Side-chain replacements in an antibody Fv designed against excinuclease ABC subunit C

The target was bacterial excinuclease ABC subunit C, possibly a single domain of it.

Target sequence: MKNVHQYYVYILASKIRGTLYIGMTNDLQRRVYEHKMGITKGFTSKYGVNKLIYFETFKDVNEAIEREKRLKKWNRAWKIELFEKNNPSWQDLAKDWYDDILTD

Starting Fv, with heavy (HC) and light (LC) chains each numbered sequentially: VH: EVQLVESGGGLVQPGGSLRLSCAASGFTLDDYNMHWVRQAPGKGLEWVAYIYPYTDITSYADSVKGRFTISADTSKNTAYLQMNSLRAEDTAVYYCARAMPSKSSNPLVNLPQPFAYWGQGTLVTVSS VL: DIQMTQSPSSLSASVGDRVTITCRASQSFIPFVAWYQQKPGKAPKLLIYSAKKLQSGVPSRFSGSRSGTDFTLTISSLQPEDFATYYCQQNFSLPLTFGQGTKVEIK

Here is the predicted structure of the unmutated complex.
């Protein structure tokens, strides 16, 4: 029997109608935590892009890689159309994942 | 009332196989991460494996990878640990444990949680 | 892998004593550490989760704290039923890992 992994292609936002970031991971909880704590150096920490507004799941890492590449090439309007179908208010899907530990 | 009952432990020779069962009641198995944790006599706790039956995600400790297989039969509300190529160092009490509920409202998200419910354990002895 | 280094390995204390057990994570920014109590011949029992949240039904003399990579379990006034072995666990990143355990014995 095999290890069964899951991969995620995700979209972060700084705020409603704010800056977007697209990433991929095999550990969504840890990766989103790293973005929220600012320990992932670069774009998302610099601009506060840390609210999880969308993700897709994959069992095949190559499909996740291809999806991430495709989404990164999309214009902003297409990205927004994609996630606003089920998240029109840009709610942080991870708002309750970390209890109160993020506040201090 | 949540209950977990392990069974299938016993004495087995090195290189042998054994299947452990974890019968669950008081909850639907496929909604929770289910774990196996072992404890060698006089030693500490060691995480072995988990399954999230809703998505069939599994993970194993390096010490058992390739030899042990975790599975779930949701129709019987039972998780299993198939142990092959057993070694003396696999001798331990094996506990099954259920995680606390996930903090995600999306069942496709697998969030690790601490182990709120434990069975009483079943002893596996690997000896010639 | 995240290693959880627990200290001391054992301690002796009297009823009424304040007992402190420390667990150090090998990496920073670990939000989720749990503490378990285990009595001989019994399964572990969850005491503390998310570093400092008390599990339902656990007496308030148990508390948890976090400072950087150090996680602490404190028993404010040790009771006779608290003589047991205590384990920390990080449950944030796979593989999940436990500390080595701390045996609390009556003096």
């Amino acid at each position: 029997m095999k290890n069964v992994h899951q991969y995620y292609v995700y979209i972060l936002a700084s705020k409603i109608r704010g800056t977007l970031y697209i990433g991929m991971t095999n550990d969504l909880q840890r990766r989103v935590y790293e973005h929220k704590m600012g320990i992932t150096k670069g774009f998302t920490s610099k601009y506060g892009v840390n609210k999880l507004i969308y993700f897709e799941t994959f069992k095949d890492v190559n499909e996740a890689i291809e999806r991430e590449k495709r989404l990164k090439k999309w214009n902003r309007a297409w990205k927004i159309e994609l996630f606003e179908k089920n998240n029109p208010s840009w709610q942080d899907l991870a708002k309750d994942w970390y209890d109160d530990i993020l506040t201090d | 009332e949540v209950q977990l009952v392990e069974s299938g432990g016993g004495l087995v020779q090195p290189g042998g196989s054994l299947r452990l069962s974890c019968a669950a009641s008081g909850f639907t198995l496929d909604d929770y991460n289910m774990h196996w944790v072992r404890q060698a006599p006089g030693k500490g706790l060691e995480w072995v494996a988990y399954i999230y039956p809703y998505t069939d995600i599994t993970s194993y400790a390096d010490s058992v990878k390739g030899r042990f297989t975790i599975s779930a039969d949701t129709s019987k509300n039972t998780a299993y640990l198939q142990m092959n190529s057993l070694r003396a160092e696999d001798t331990a009490v094996y506990y099954c444990a259920r995680a606390m509920p996930s903090k995600s409202s999306n069942p496709l998200v697998n969030l690790p949680q601490p182990f709120a419910y434990w069975g009483q354990g079943t002893l596996v002895t690997v000896s010639s | 892998d995240i290693q959880m280094t627990q200290s001391p390995s054992s301690l002796s204390a009297s009823v009424g004593d304040r007992v402190t057990i420390t667990c150090r994570a090998s990496q920073s920014f670990i939000p989720f550490v749990a503490w378990y109590q285990q009595k001989p011949g019994k399964a572990p029992k969850l005491l503390i989760y998310s570093a400092k949240k008390l599990q339902s039904g656990v007496p308030s003399r148990f508390s948890g704290s976090r400072s950087g990579t150090d996680f602490t379990l404190t028993i404010s006034s040790l009771q006779p039923e608290d003589f047991a072995t205590y384990y920390c666990q990080q449950n944030f990143s796979l593989p999940l890992t436990f500390g080595q355990g701390t045996k609390v014995e009556i003096k």

All structures and outcomes described here were predicted computationally, and none was measured.

Candidate 1 combined HC K103F, HC L111I and LC S93W. In CDR-H3, K103 had lain against target W97 and formed a salt bridge with D99, and L111 had contacted target Q29 and W97. LC S93 had only grazed target R30. Binding was predicted to be greatly weakened relative to the running best, the starting design. No reliable pose emerged. Phenylalanine cannot form the salt bridge, a plausible cost, but the replacements were not separated.

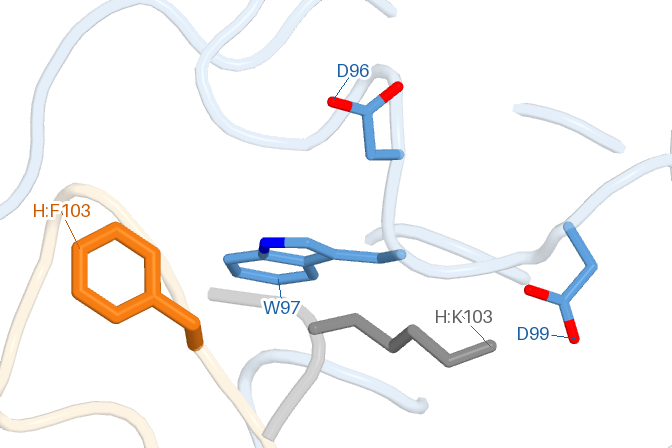
HC K103F overlaid on the earlier pose near target D96, W97 and D99, with the old side chain gray, the new one orange and target residues blue. Only one of the repeated predictions is pictured each time, with dashes for its possible hydrogen bonds; the text follows the consensus of the predictions, so the two can differ.

Candidate 2 carried HC I57T, HC V109S and LC F32G. HC I57 had rested on target Q6, HC V109 on target F55 and W97, and LC F32 on target Y98. For this variant, the modelled interface bound far worse, and the Fv could not be placed with confidence. Each replacement removed nonpolar surface, so their combined loss of packing was a likely cause.

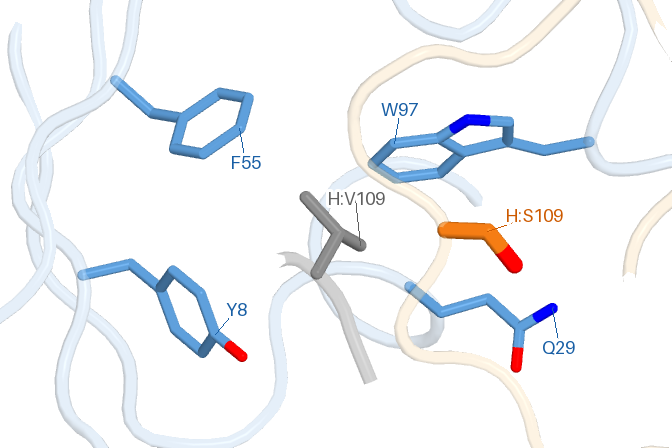
HC V109S overlaid on the earlier pose, with target Y8, Q29, F55 and W97.

Candidate 3 paired LC S50W with LC S93Y. S50, in CDR-L2, had hydrogen-bonded to target D99, while S93, in CDR-L3, had brushed target R30. The pair rendered the binder much less potent in the prediction, with no dependable binding geometry. Large rings may not have fitted where serines had sat, although neither site was tested alone.

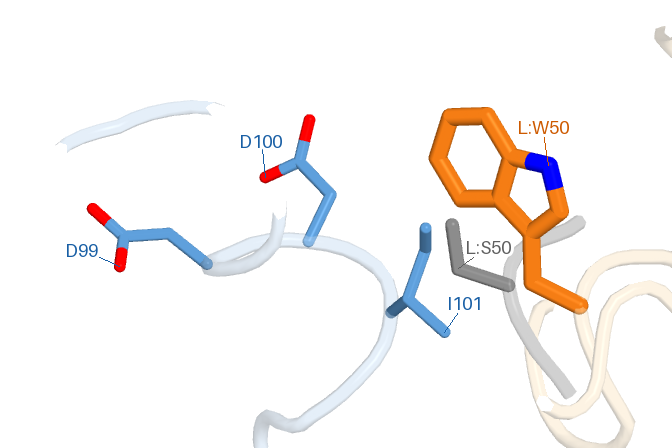
LC S50W with target D99, D100 and I101.

Candidate 4 made the single replacement LC P31K in CDR-L1, where the proline had packed against target Y33 and I101. The computed binding call was a severe weakening relative to the running best. The complex had no well-defined pose. A compact, rigid ring probably suited these hydrophobic neighbors better than a flexible, charged lysine, and it may also have held the loop in shape.

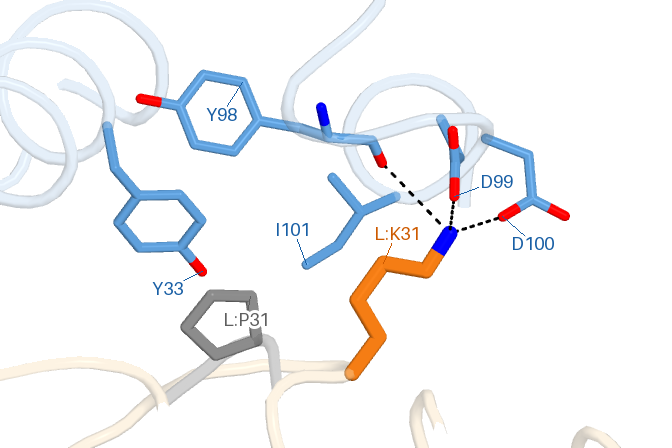
LC P31K with target Y33, Y98, D99, D100 and I101.

Candidate 5 joined HC L111R to LC F32Y. The leucine had contacted target Q29 and W97, and the phenylalanine target Y98. The variant was expected to bind far worse, and no trustworthy arrangement of the chains was obtained. Both replacements brought polar groups to nonpolar contacts, where burying either a charge or a hydroxyl could have been costly.

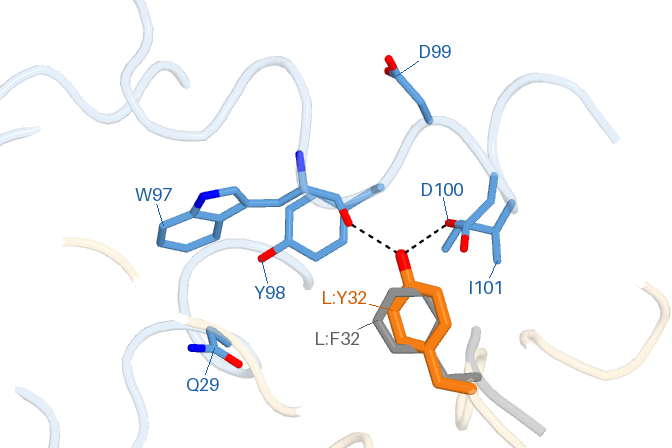
LC F32Y with target Q29, W97, Y98, D99, D100 and I101.

Candidate 6 comprised HC I57K and HC V109I, at positions that had touched target Q6 and target F55 and W97, respectively. These replacements made the binder less potent as modelled. HC I109 kept the aromatic contacts and added target Y8, but HC K57 left Q6 and only skimmed target V4. HC T58 gained a hydrogen bond to target N3 but lost its bonds to V4, and HC T55 lost its backbone bond to target K59. The loosening of CDR-H2 suggested, without proving, that the lysine was responsible.

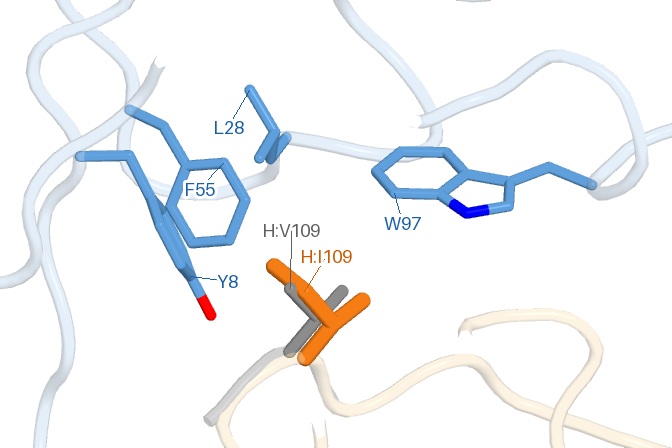
HC V109I with target Y8, L28, F55 and W97.

Candidate 7 introduced HC T58I and HC S59Y in CDR-H2. T58 had hydrogen-bonded to the backbone of target K2 and V4, and S59 had scarcely reached target N3. Predicted binding improved, and the candidate became the running best. HC I58 retained the main-chain pairing with V4 and packed against that residue, while HC Y59 lay across target N3 and H5. LC F29 also picked up target Y33. Broader coverage of the target's N-terminal segment apparently outweighed the threonine's lost bonds, though the gain could not be assigned to either replacement.

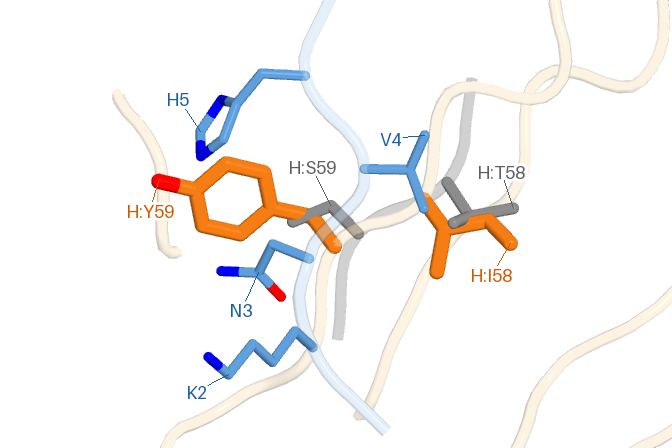
HC T58I and HC S59Y with target K2, N3, V4 and H5.

Candidate 8 added HC P112N in CDR-H3, where the proline had made only marginal contact with target Q29. The interface of this variant was computed to bind better, and it was carried forward as the running best. HC N112 formed a backbone hydrogen bond with Q29. Proline lacks an amide hydrogen and restricts the main chain, so replacing it probably either supplied a donor or let the loop adopt the necessary geometry.

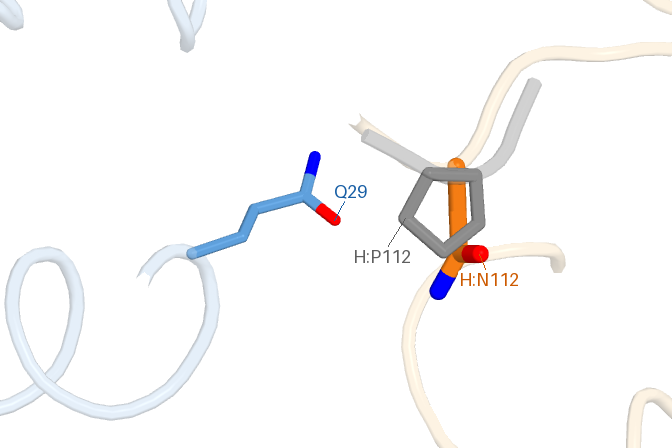
HC P112N with target Q29.

Candidate 9 combined HC D56S and HC N106R. D56 had lightly touched target V4 and K59, and N106 had packed against target F55. Together they lowered the binder's predicted potency. HC S56 remained peripheral, whereas HC R106 held no stable contact. HC K103 moved against target D96 and lost its salt bridge to D99. The long, cationic arginine may have disturbed CDR-H3, although removing an acid near target K59 could also have contributed.

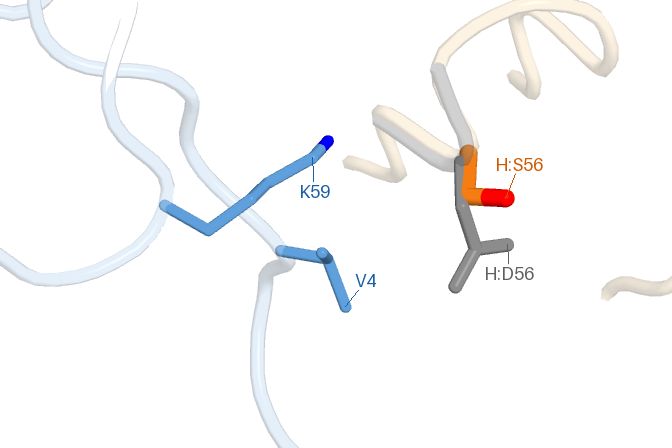
HC D56S with target V4 and K59.

Candidate 10 tested LC F92M in CDR-L3, where the ring had sat against target Q29, R30 and Y33. Modelled binding was essentially unchanged relative to the running best, which was retained. Methionine reached the same residues, suggesting that a sizeable nonpolar side chain could serve here without being aromatic.

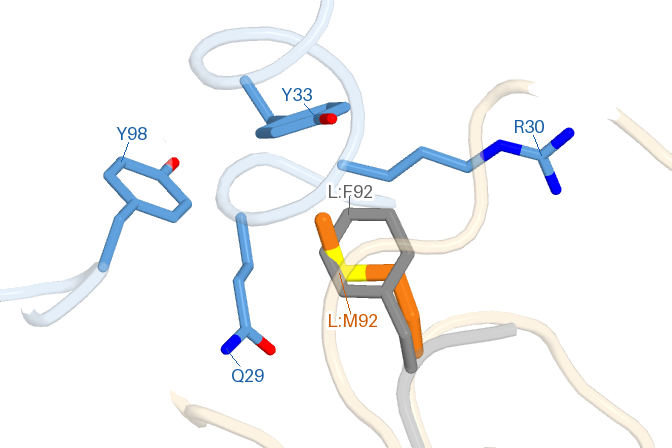
LC F92M with target Q29, R30, Y33 and Y98.

Candidate 11 carried HC I57S, HC Y59S and LC F32L. HC I57 had contacted target Q6, HC Y59 had covered target N3 and H5 and hydrogen-bonded to H5, and LC F32 had packed against target Y98 and I101. The variant was predicted to bind far worse and yielded no credible pose. Serine at HC 59 had been compatible with a defined complex in the starting design, so the smaller side chains at HC 57 and LC 32 were probably involved.

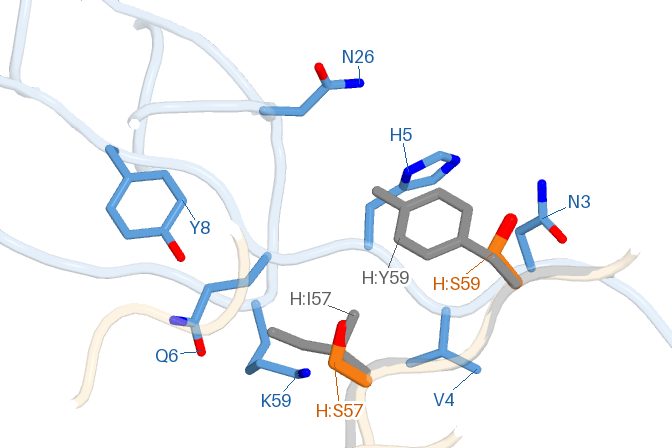
HC I57S and HC Y59S overlaid on the earlier pose, with target N3, V4, H5, Q6, Y8, N26 and K59.

Candidate 12 made the replacement HC T55Y in CDR-H2. The threonine had packed against target Q6 and formed a backbone hydrogen bond with target K59. Tyrosine left the binder far less potent by prediction, with its placement on the target unresolved. The large, rigid ring may have found no room beside Q6.

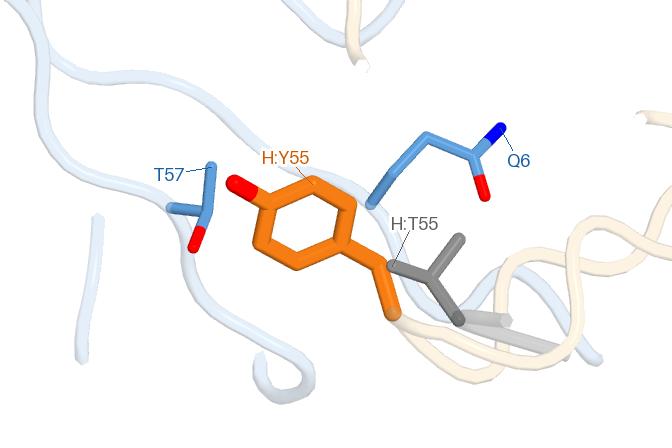
HC T55Y with target Q6 and T57.

Candidate 13 paired HC I58A with LC F32Y. The isoleucine had packed against target V4 and paired with its backbone, and the phenylalanine had contacted target Y98 and I101. The predicted call was sharply weakened binding relative to the running best. HC A58 kept both kinds of contact with V4, while LC Y32 hydrogen-bonded to the backbone of target W97 and kept I101 but lost Y98. The hydroxyl may have drawn the ring away from its aromatic partner. This agreed with candidate 5, but F32Y was never isolated, and alanine also offered less surface.

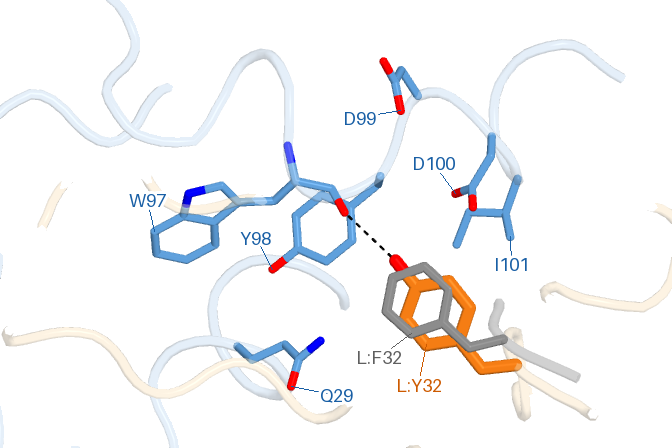
LC F32Y with target Q29, W97, Y98, D99, D100 and I101.

Candidate 14 examined HC T55Q, again replacing the threonine that contacted target Q6 and K59. The computed interface bound about as well as before, and the running best stood. Glutamine preserved both interactions and added a hydrogen bond to Q6. Its flexibility probably let it fit where tyrosine had not, while the new bond may merely have replaced one to water.

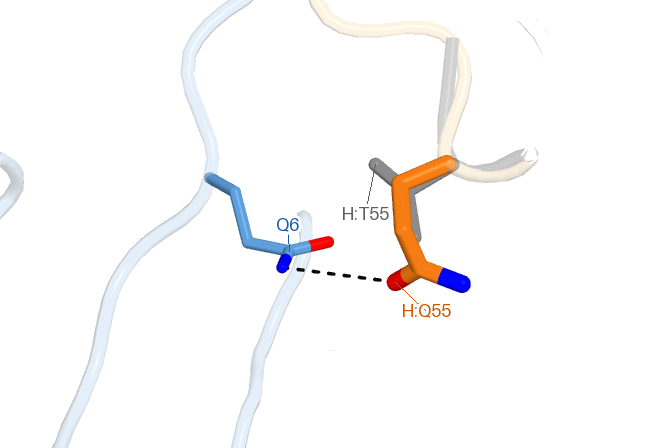
HC T55Q with target Q6.

Candidate 15 combined HC N33Q, HC F115L and LC F92W. Neither HC N33, in CDR-H1, nor HC F115, in CDR-H3, had consistently touched the target, whereas LC F92 had contacted target Q29, R30 and Y33. The set rendered the binder more potent in the prediction and became the running best. LC W92 kept those partners, extended to target Y98 and made a backbone hydrogen bond with R30. HC N110 also gained a backbone bond to target Y8. The broader indole was a plausible source of the gain, but HC Q33 and L115, though still without steady target contacts, might have helped by reshaping the loops.

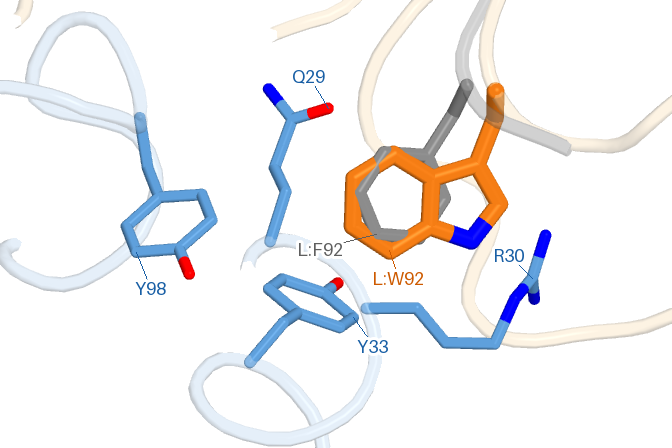
LC F92W with target Q29, R30, Y33 and Y98.

Candidate 16 tested LC F29N in CDR-L1, where the ring had rested on target M37 and I39. Expected binding was about the same as that of the running best, which was kept. Asparagine retained I39 and gave up M37, implying that this hydrophobic contact contributed little.

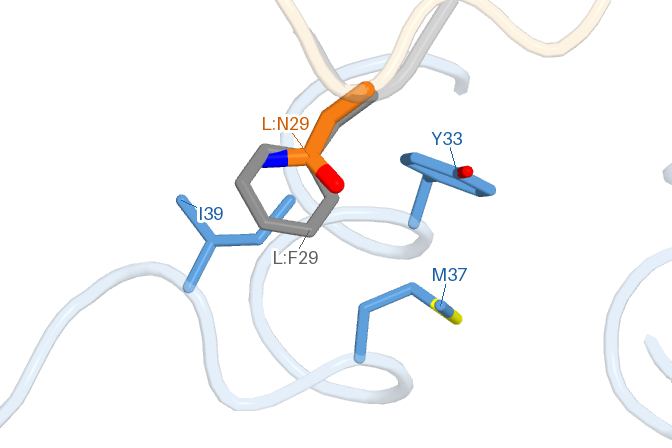
LC F29N with target Y33, M37 and I39.

Candidate 17 introduced HC T55P, at the threonine adjoining target Q6 and K59. In the model, the variant bound no differently to speak of, and it was not adopted. Proline maintained the Q6 packing and the K59 backbone bond, while main-chain pairing with target M1 shifted from HC G66 to HC F68. The threonine hydroxyl thus appeared dispensable, with bulky tyrosine the only poorly tolerated residue among those tried here.

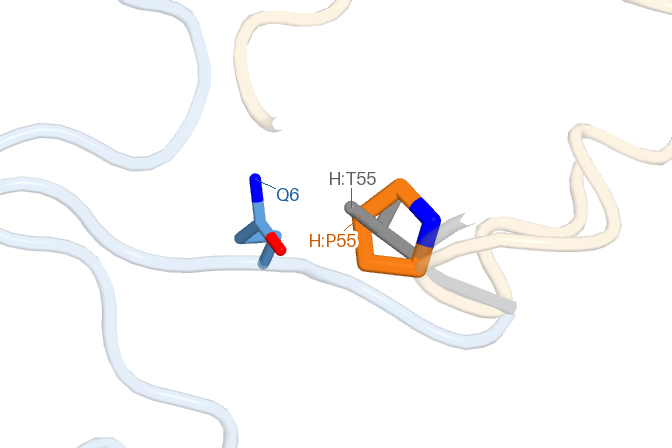
HC T55P with target Q6.

Candidate 18 joined LC Y49D and LC S50D. Y49, in the framework, had just reached target D99, and S50 had both packed against and hydrogen-bonded to it. The pair made the binder far less potent as computed. Neither aspartate held a contact. LC K53 lost its packing on target D99 and its salt bridge to D100, and HC N110 lost its bond to target Y8, although HC K103 regained target W97. Repulsion between the new carboxylates and the target's acidic loop was the likely explanation.

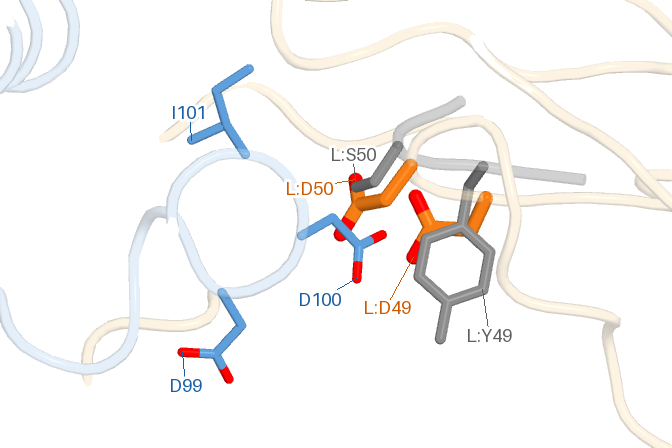
LC S50D and LC Y49D with target D99, D100 and I101.

The best design overall was candidate 15, which carried HC N33Q, T58I, S59Y, P112N and F115L together with LC F92W. It was predicted to bind far better than the starting design, with a confidently modelled interface.

Final sequence: VH: EVQLVESGGGLVQPGGSLRLSCAASGFTLDDYQMHWVRQAPGKGLEWVAYIYPYTDIIYYADSVKGRFTISADTSKNTAYLQMNSLRAEDTAVYYCARAMPSKSSNPLVNLNQPLAYWGQGTLVTVSS VL: DIQMTQSPSSLSASVGDRVTITCRASQSFIPFVAWYQQKPGKAPKLLIYSAKKLQSGVPSRFSGSRSGTDFTLTISSLQPEDFATYYCQQNWSLPLTFGQGTKVEIK

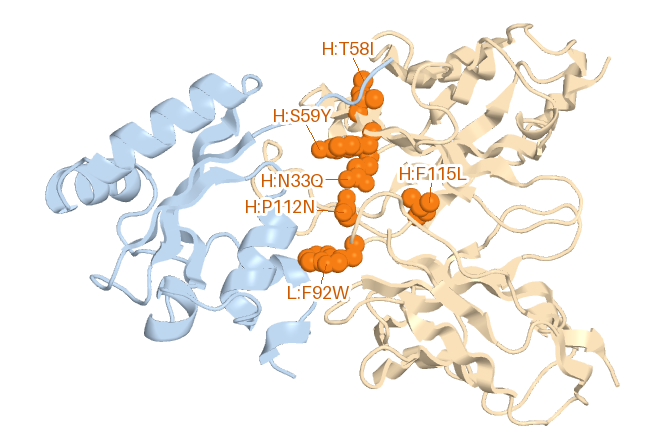
The final complex, with the target pale blue, the binder pale orange and side chains that differ from the start shown as orange spheres.

Taken together, the predictions favored a binder that followed the target's N-terminal segment with main-chain hydrogen bonds and nonpolar cover, using isoleucine at HC 57 and 58 and tyrosine at HC 59. They favored hydrophobic HC V109 and L111 against target F55 and W97, and asparagine over proline at HC 112 beside target Q29. Around target Y33, Y98 and I101, the preferred residues were LC P31, LC F32 and a large nonpolar side chain at LC 92, tryptophan in the best design. The acidic target residues D99, D100 and D104 were met by the lysines HC K103, LC K53 and LC K52, respectively, with the small hydroxyl of LC S50 also engaging D99.

The predictions disfavored acids facing that loop, lysine at LC 31 and tyrosine at HC 55. On evidence from combined replacements only, they also disfavored large rings at LC 50 and 93, arginine at HC 106, and smaller or more polar residues at HC 57, 109 and 111 and LC 32. LC 29 accepted asparagine, and HC 55 glutamine or proline, with little change in predicted binding.